How can an antibody grip a largely helical surface where small nonpolar patches lie among acidic and basic side chains? That is the challenge of this site on probable nicotinate-nucleotide adenylyltransferase.

Target: MKKIGLFGGTFDPPHNGHLLMANEVRFQVGLDEIWFIPNHKPPHKTDRKRADSRHRVKMVEAAIESNPHFRLELIEMEREGPSYTVDTVELLKKRHPEDEFFFMIGADMVEYLPKWHRIDDLLQMITFIGMKRPGYTGSTTYSLLFADVPAFDVSSTLIRQRIMQEKPVDYLLPKAVERYIKEHHLYES

Starting antibody Fv: VH: EVQLVQSGAEVKKPGSSVKVSCKASGGTSSDYAINWVRQAPGQGLEWMGGIDLSEGSINYAQKFQGRVTITADESTSTAYMELSSLRSEDTAVYFCARGKQMWSLKRFIWGQGTMVTVSS VL: QSVLTQPPSASGTPGLRVTISCSGSSSNMGYSSVNWYQHLPGTAPKLLIHSNVLRPSGVPDRFSGSKSGTSASLAISGLQSEDEADYYCAALDIDELGPVFGGGTKLTVL

Predicted starting complex, target first:
């Protein structure tokens, strides 16, 4: 039986902020593994600012390759139609009935949980982990876990913009991801 | 309901190329993926590559990289697969298969198949 | 050679149970689920199992699937003569960036 943190995102590209958050959550909550779950969000066909799903999957693989506690999970890529978190969790629990799942969200998103599709069912299946950045002051009546994550004010959007402008991205993302981006000419103008 | 109609059977000489077409009729969706799968006599199914029109991407199986070219013409709802440098072991039935996206394995709508015979 | 490994043949007795194995690697079954297809010559392949274990609507419950690590199995209980067919496992492969298939298992019902 493993305790597994679920970390969903577009990862376009994955960056050191994602890795820092995943590592801190794993340590602070006491999880065995963090599963990175790239979601399926097709780009516009001609939009060179965005990577298609195959590239995002390969970049996540490259980003987490050196960490034996991080795993790539393709469940969101395999699915068709609208993707609700409760449906993903139901399927994961059927595939892994012996494991315990935790769902990672930004702490600023906790106030929107009542609006999530079938939130009461979801709360019976997993424990949410709110990732708190410095300066977070919100509160909730839900029974959640929280983790303090470092302030790393770098986004995939910033990285994509820098690459389009031929500016350096050193230290913003892993070297293996940077190499993949260059080899495949991702995000170029 | 979408139906896929492929071009007719072909007989080719070694070293030549073949281009198989796959035309969609019926239905209204413009976002889809077309995979190409072949089956040699007495052999299993073998994925050759695909084109994902929802993402604007093309992937080729490693075995066929450099010999296969997959294209699509959205104005005619037709996908194409061209296989070059043909050998006798390329004798097979070639299928196109349509799904919502290239990563989805749940559901394919299959064409009728195109027999390609490579003989001297 | 097929990316996923299946025995080339299997046989079973009507009314009994047969299993068909499928082996993959970390680049496919390590990241994604396994589907199973039934294929009769001259027809389109029919999806029997998706997500390792789930049956689509209309598939009899005598078909079942399982997966452990990089190994998967299709089981057919109450074997019937019409189950004589080719059976394929399939998964997504991160190195191929697309679907991969097993070589197929020809099931004979004796």

All structures and binding changes here come from computer prediction, not laboratory measurement. H: and L: mark the antibody's heavy and light chains, each numbered sequentially; target residues have no prefix. Each mutant is made from the incumbent, the best design so far, and its substitutions are kept only if it takes over.

## Mutant 1

Problem: L:S32 grazes L74 and E78, while L:L97 rests against R54 and K58. What do L:S32N and L:L97T do?

Solution: They are predicted to diminish binding greatly, leaving no reliable pose. Threonine may be too short to cover those basic residues' hydrocarbon stems, though either substitution could be responsible.

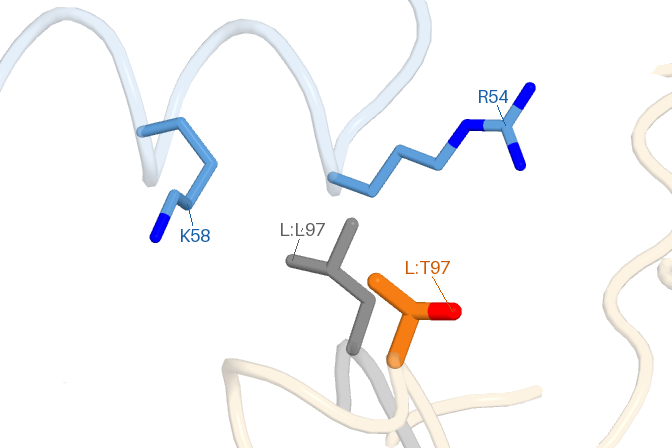
L:L97T beside R54 and K58, with the old side chain gray, the new orange and target residues blue. Dashes in these pictures mark polar contacts in a single prediction; only those that persist from model to model count as bonds in the text.

## Mutant 2

Problem: L:S51 hydrogen-bonds to R95, and L:L92 lies against E78. How do L:S51K and L:L92F fare?

Solution: The mutant is predicted to bind far worse and cannot be placed confidently. Lysine may repel R95, and phenylalanine may crowd E78.

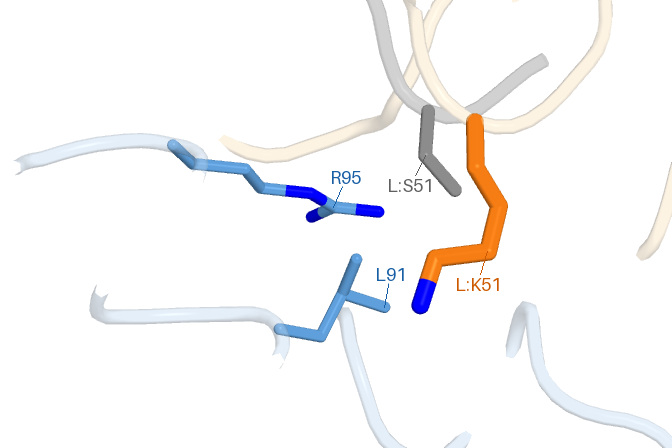
L:S51K, overlaid on the incumbent's pose, with L91 and R95.

## Mutant 3

Problem: H:W103 hydrogen-bonds to S53 and nestles against S53, R54, V57 and M77. H:S57 skims D52 and R54; L:S32 skims L74 and E78. What follows from H:S57K, H:W103G and L:S32K?

Solution: Predicted binding diminishes sharply, and no dependable pose emerges. Losing tryptophan's broad packing surface is a plausible cause.

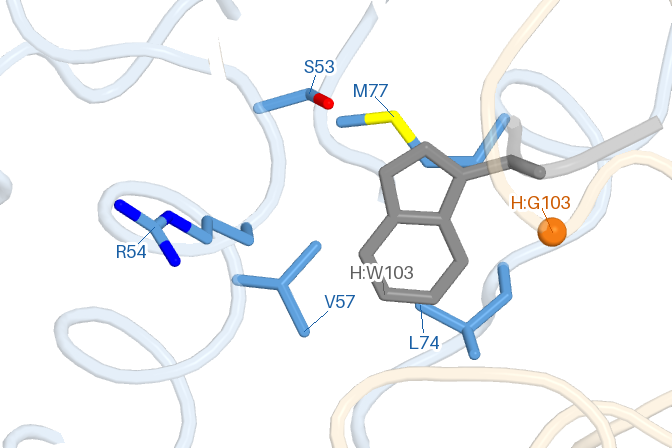
H:W103G, overlaid on the incumbent's pose, with S53, R54, V57, L74 and M77.

## Mutant 4

Problem: H:G56 lacks a steady partner, H:N59 hydrogen-bonds to R54, and L:S32 borders L74 and E78. What about H:G56N, H:N59S and L:S32R?

Solution: Much worse binding is predicted, with the pose unresolved. Serine might not reach R54, or arginine might not fit at L:32.

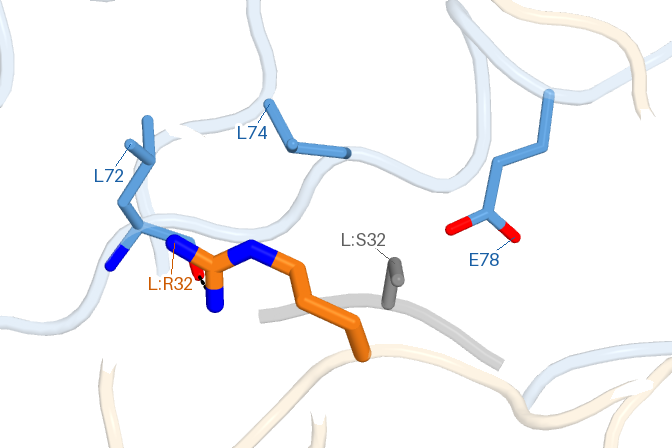
L:S32R with L72, L74 and E78.

## Mutant 5

Problem: H:L53 brushes K45, H:G56 has no stable contact, and L:L92 meets E78. How do H:L53I, H:G56R and L:L92H compare?

Solution: This mutant is predicted to bind worse. None of the new residues holds a contact, although L:S32 gains a hydrogen bond to E78. Lost leucine packing at L:92 may outweigh that gain.

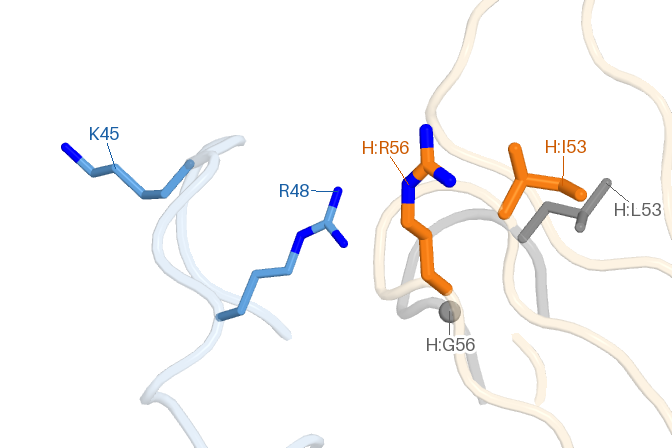
H:G56R and H:L53I with K45 and R48.

## Mutant 6

Problem: L:Y31 covers L72 and L74 and shares a backbone hydrogen bond with L74, which L:S32 grazes. What do L:Y31I and L:S32K bring?

Solution: They are predicted to diminish binding severely, without a trustworthy pose. Every mutant enlarging L:S32 has behaved this way, suggesting limited room, although none changes it alone.

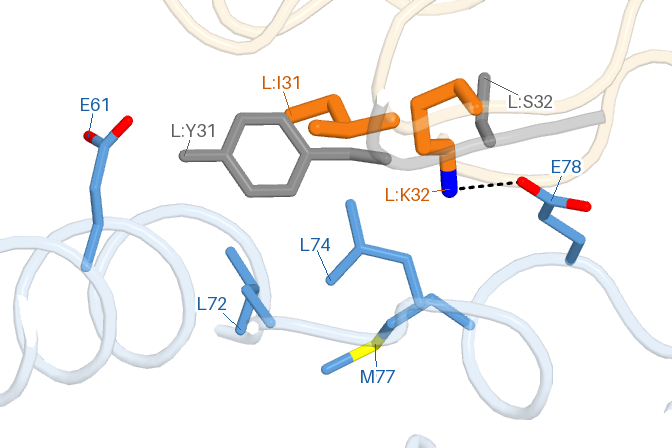
L:Y31I and L:S32K with L72, L74 and E78.

## Mutant 7

Problem: H:L53 lightly touches K45, and H:N59 hydrogen-bonds to R54. What happens with H:L53Y and H:N59L?

Solution: Binding is predicted to worsen. Tyrosine finds no steady partner. Leucine touches R54 but cannot replace the hydrogen bond, and H:I58 loses its backbone bond to R54 too. New hydrogen bonds to H40 and D52 apparently do not compensate.

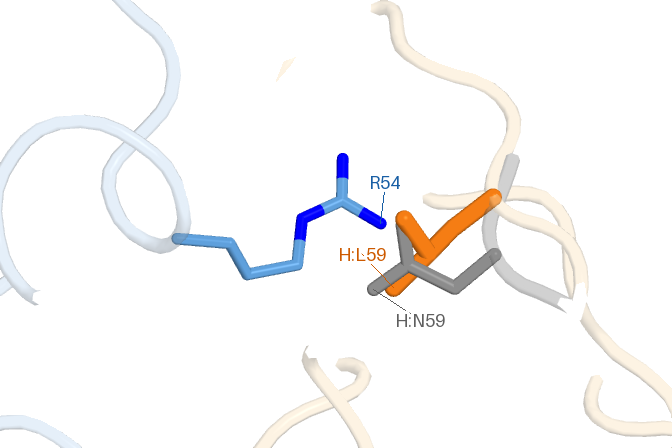
H:N59L with R54.

## Mutant 8

Problem: H:W103 spans S53, R54, V57 and M77, and H:S104 hydrogen-bonds to E80. How do H:W103F and H:S104K fare?

Solution: The pair is predicted to diminish binding greatly, and the pose is uncertain. Phenylalanine lacks tryptophan's breadth and hydrogen-bond donor, while lysine, despite complementing E80's charge, may be too long.

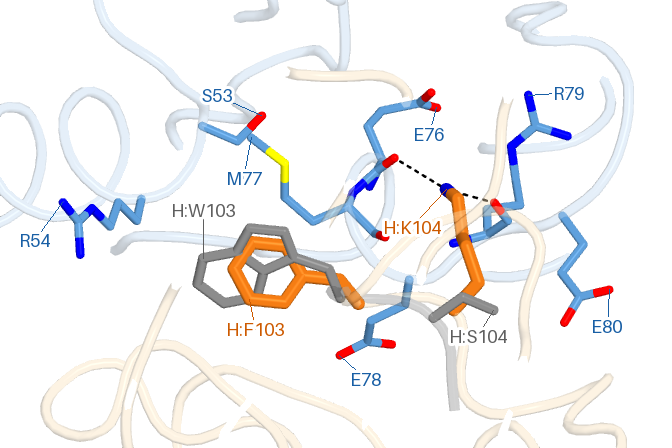
H:S104K and H:W103F with S53, R54, M77 and E80.

## Mutant 9

Problem: H:E55 lies against H40, P42, P43 and D52 and hydrogen-bonds to S53; L:S33 hydrogen-bonds to E78 and R95. What do H:E55S and L:S33G do?

Solution: The mutant is predicted to bind far worse, with no convincing pose. Shortening both side chains probably strips away polar anchors.

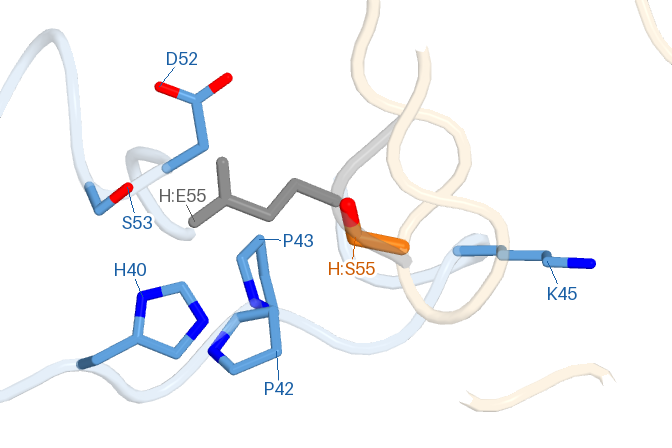
H:E55S with H40, P42, P43, D52 and S53.

## Mutant 10

Problem: H:D31 grazes K45, and L:L54 leans on K94. What comes of H:D31Q and L:L54F?

Solution: Predicted binding diminishes. Glutamine has no lasting contact, but phenylalanine reaches both L91 and K94, and contacts with E78 and E80 appear elsewhere. The contacts do not readily explain the decline.

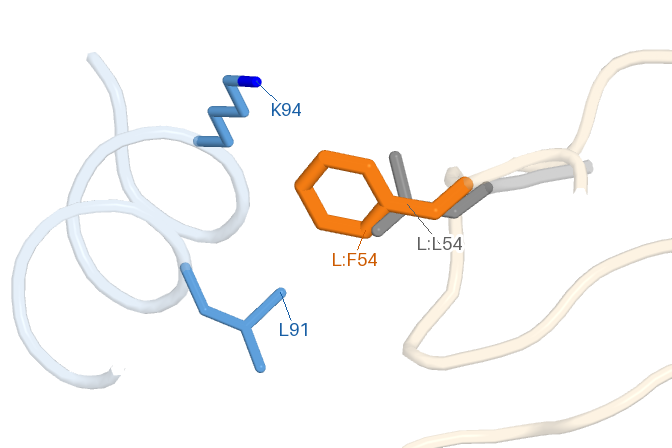
L:L54F with L91 and K94.

## Mutant 11

Problem: H:R107 skims E80, L:M29 has no steady contact, and L:Y31 covers L72 and L74. What follows from H:R107K, L:M29L and L:Y31V?

Solution: Together they are predicted to boost binding greatly, making this the incumbent. Valine preserves the packing and the backbone bond to L74, while the other two remain peripheral. L:S33 now packs against R95 and L:L92 against L74, and L:I94 gains a backbone hydrogen bond to K58. H:E55 loses both its H40 contact and its close approach to D52's like charge. The smaller valine may let the light chain settle closer, but its contribution is not isolated.

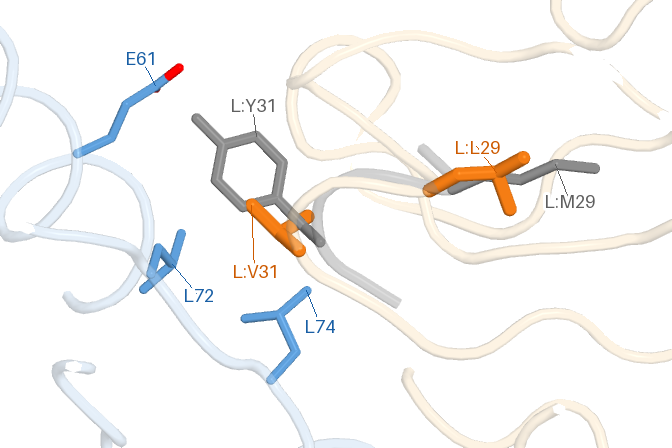
L:Y31V and L:M29L with E61, L72 and L74.

## Mutant 12

Problem: H:K107 brushes E80, L:V53 brushes K94, and L:D95 forms a salt bridge with K58 near E61. What about H:K107F, L:V53I and L:D95N?

Solution: Worse binding is predicted. Isoleucine packs against K94, but phenylalanine has no steady partner and asparagine only grazes K58. Losing the salt bridge likely costs more than easing repulsion from E61 saves.

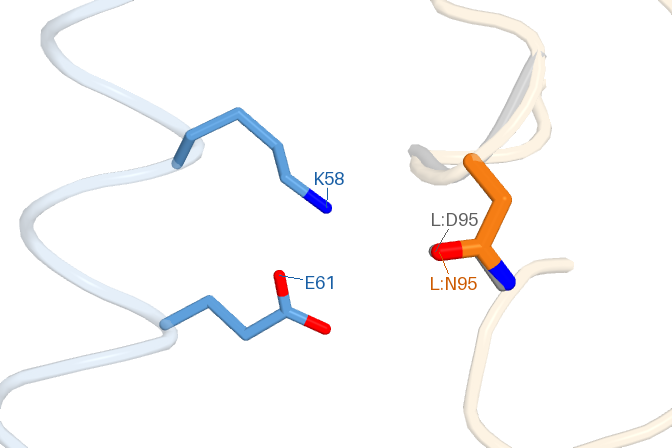
L:D95N with K58 and E61.

## Mutant 13

Problem: H:G56 now skims K45, and H:M102 holds no consistent contact. How do H:G56D and H:M102R fare?

Solution: The mutant is predicted to bind better and becomes the incumbent. Aspartate has no steady partner, while arginine lies against R54 despite their like charges, and H:W103 loses that contact. Arginine's packing or aspartate's longer-range attraction to K45 might help, but the contacts give no clear explanation.

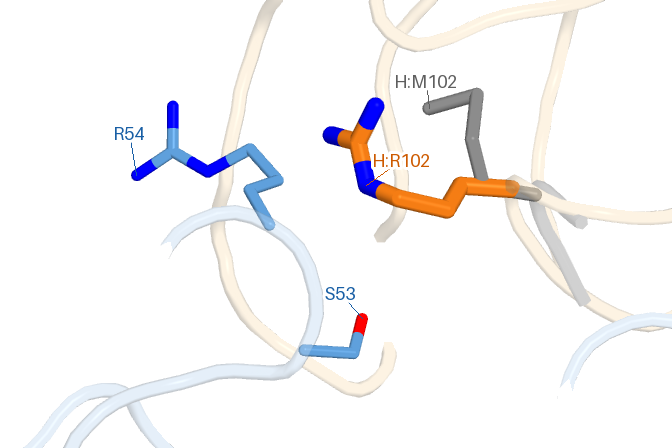
H:M102R with S53 and R54.

## Mutant 14

Problem: H:I58 hydrogen-bonds to R54 through its backbone, and L:S51 touches and hydrogen-bonds to R95. What do H:I58L and L:S51F do?

Solution: They are predicted to diminish binding. Leucine keeps the backbone bond, while phenylalanine trades R95 for E78, R79 and L91. A bulky nonpolar ring probably suits this charged neighborhood less well than serine.

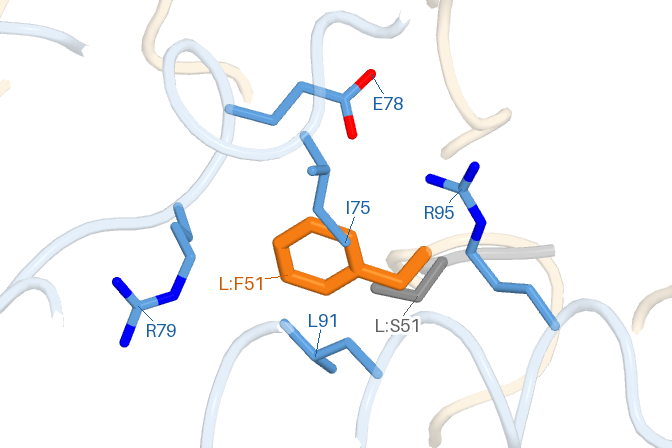
L:S51F with E78, R79, L91 and R95.

## Mutant 15

Problem: H:S54 grazes P43 and K45, H:N59 hydrogen-bonds to R54, and L:D95 pairs with K58. What happens with H:S54G, H:N59D and L:D95F?

Solution: Binding is predicted to be far worse. The new aspartate forms a salt bridge with R54, but glycine and phenylalanine hold no contacts, H:R102 stops packing against R54, and L:I94 loses its bond to K58. As in mutant 12, releasing K58 is a likely cost.

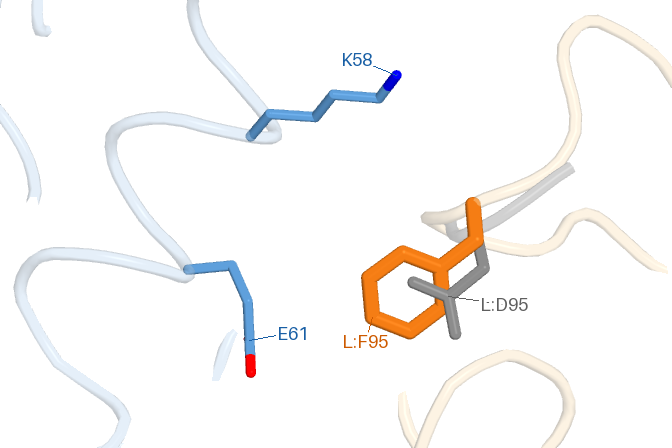
L:D95F with K58 and E61.

## Mutant 16

Problem: L:G30 only brushes L72, and L:N52 only brushes R95. What comes of L:G30R and L:N52D?

Solution: The pair is predicted to boost binding, giving a new incumbent. Arginine rests against R71, aspartate forms a salt bridge with R95, and L:S32 hydrogen-bonds to E78. L:S51 lets go of R95, and L:S33 stops packing against it. The charge pair plausibly outweighs those losses, though either substitution may contribute.

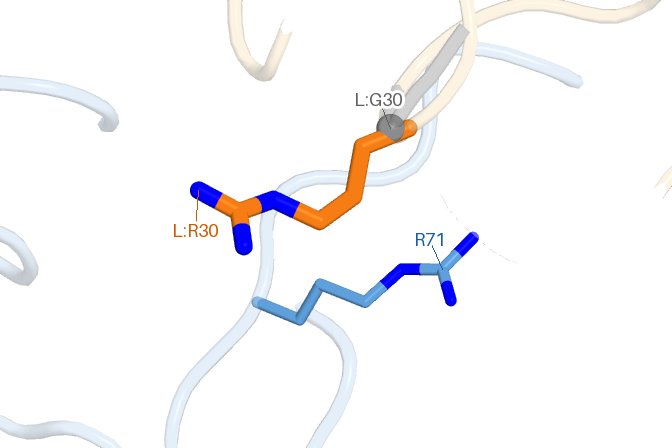
L:G30R with R71.

## Mutant 17

Problem: H:E55 hydrogen-bonds to S53 and touches P43 and the like-charged D52; H:K106 skims E80. How do H:E55F and H:K106N compare?

Solution: The mutant is predicted to bind worse. Phenylalanine spreads over H40, P42, P43, D52 and S53 without glutamate's hydrogen bonds, asparagine grazes E78, and backbone bonds to K45 and R54 disappear. Wider packing seemingly cannot replace that polar network.

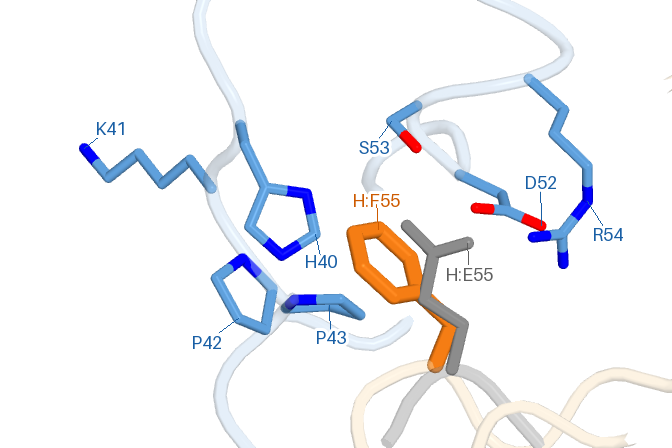
H:E55F with H40, P42, P43, D52 and S53.

## What this target wants

The best design is mutant 16, predicted to bind far better than the start. It carries H:G56D, H:M102R, H:R107K, L:M29L, L:G30R, L:Y31V and L:N52D.

Final sequence: VH: EVQLVQSGAEVKKPGSSVKVSCKASGGTSSDYAINWVRQAPGQGLEWMGGIDLSEDSINYAQKFQGRVTITADESTSTAYMELSSLRSEDTAVYFCARGKQRWSLKKFIWGQGTMVTVSS VL: QSVLTQPPSASGTPGLRVTISCSGSSSNLRVSSVNWYQHLPGTAPKLLIHSDVLRPSGVPDRFSGSKSGTSASLAISGLQSEDEADYYCAALDIDELGPVFGGGTKLTVL

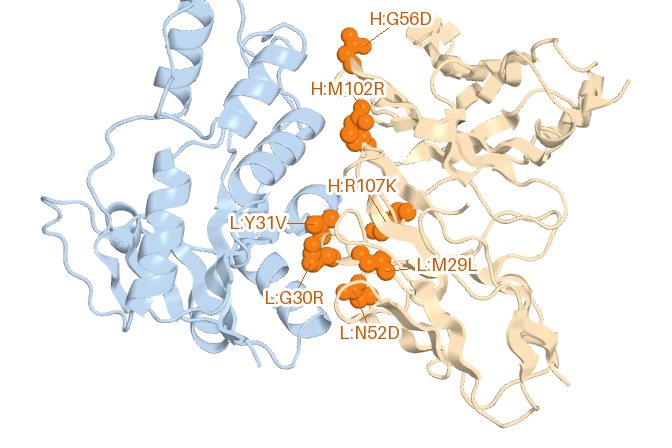
The final complex, with the target pale blue, the binder pale orange and side chains that differ from the start as orange spheres.

Because substitutions always came in groups, preferences at single positions are inferences. In the heavy chain, the predictions favor tryptophan at H:103 against S53, V57 and M77, supported by hydrogen bonds from H:E55 to S53, H:N59 to R54 and H:S104 to E80. H:Q101, never varied, bonds to the backbone of M77 and R79.

In the light chain, they favor compact valine at L:31 over L72 and L74, aliphatic packing at L:92, L:94 and L:97, and serines at L:32 and L:33 for E78. Aspartates at L:52 and L:95 complement R95 and K58.

The predictions argue against enlarging L:S32 or L:S51, shrinking H:W103, putting a ring at L:92, neutralizing L:D95, or trading the hydrogen bonds at H:55 and H:59 for nonpolar bulk.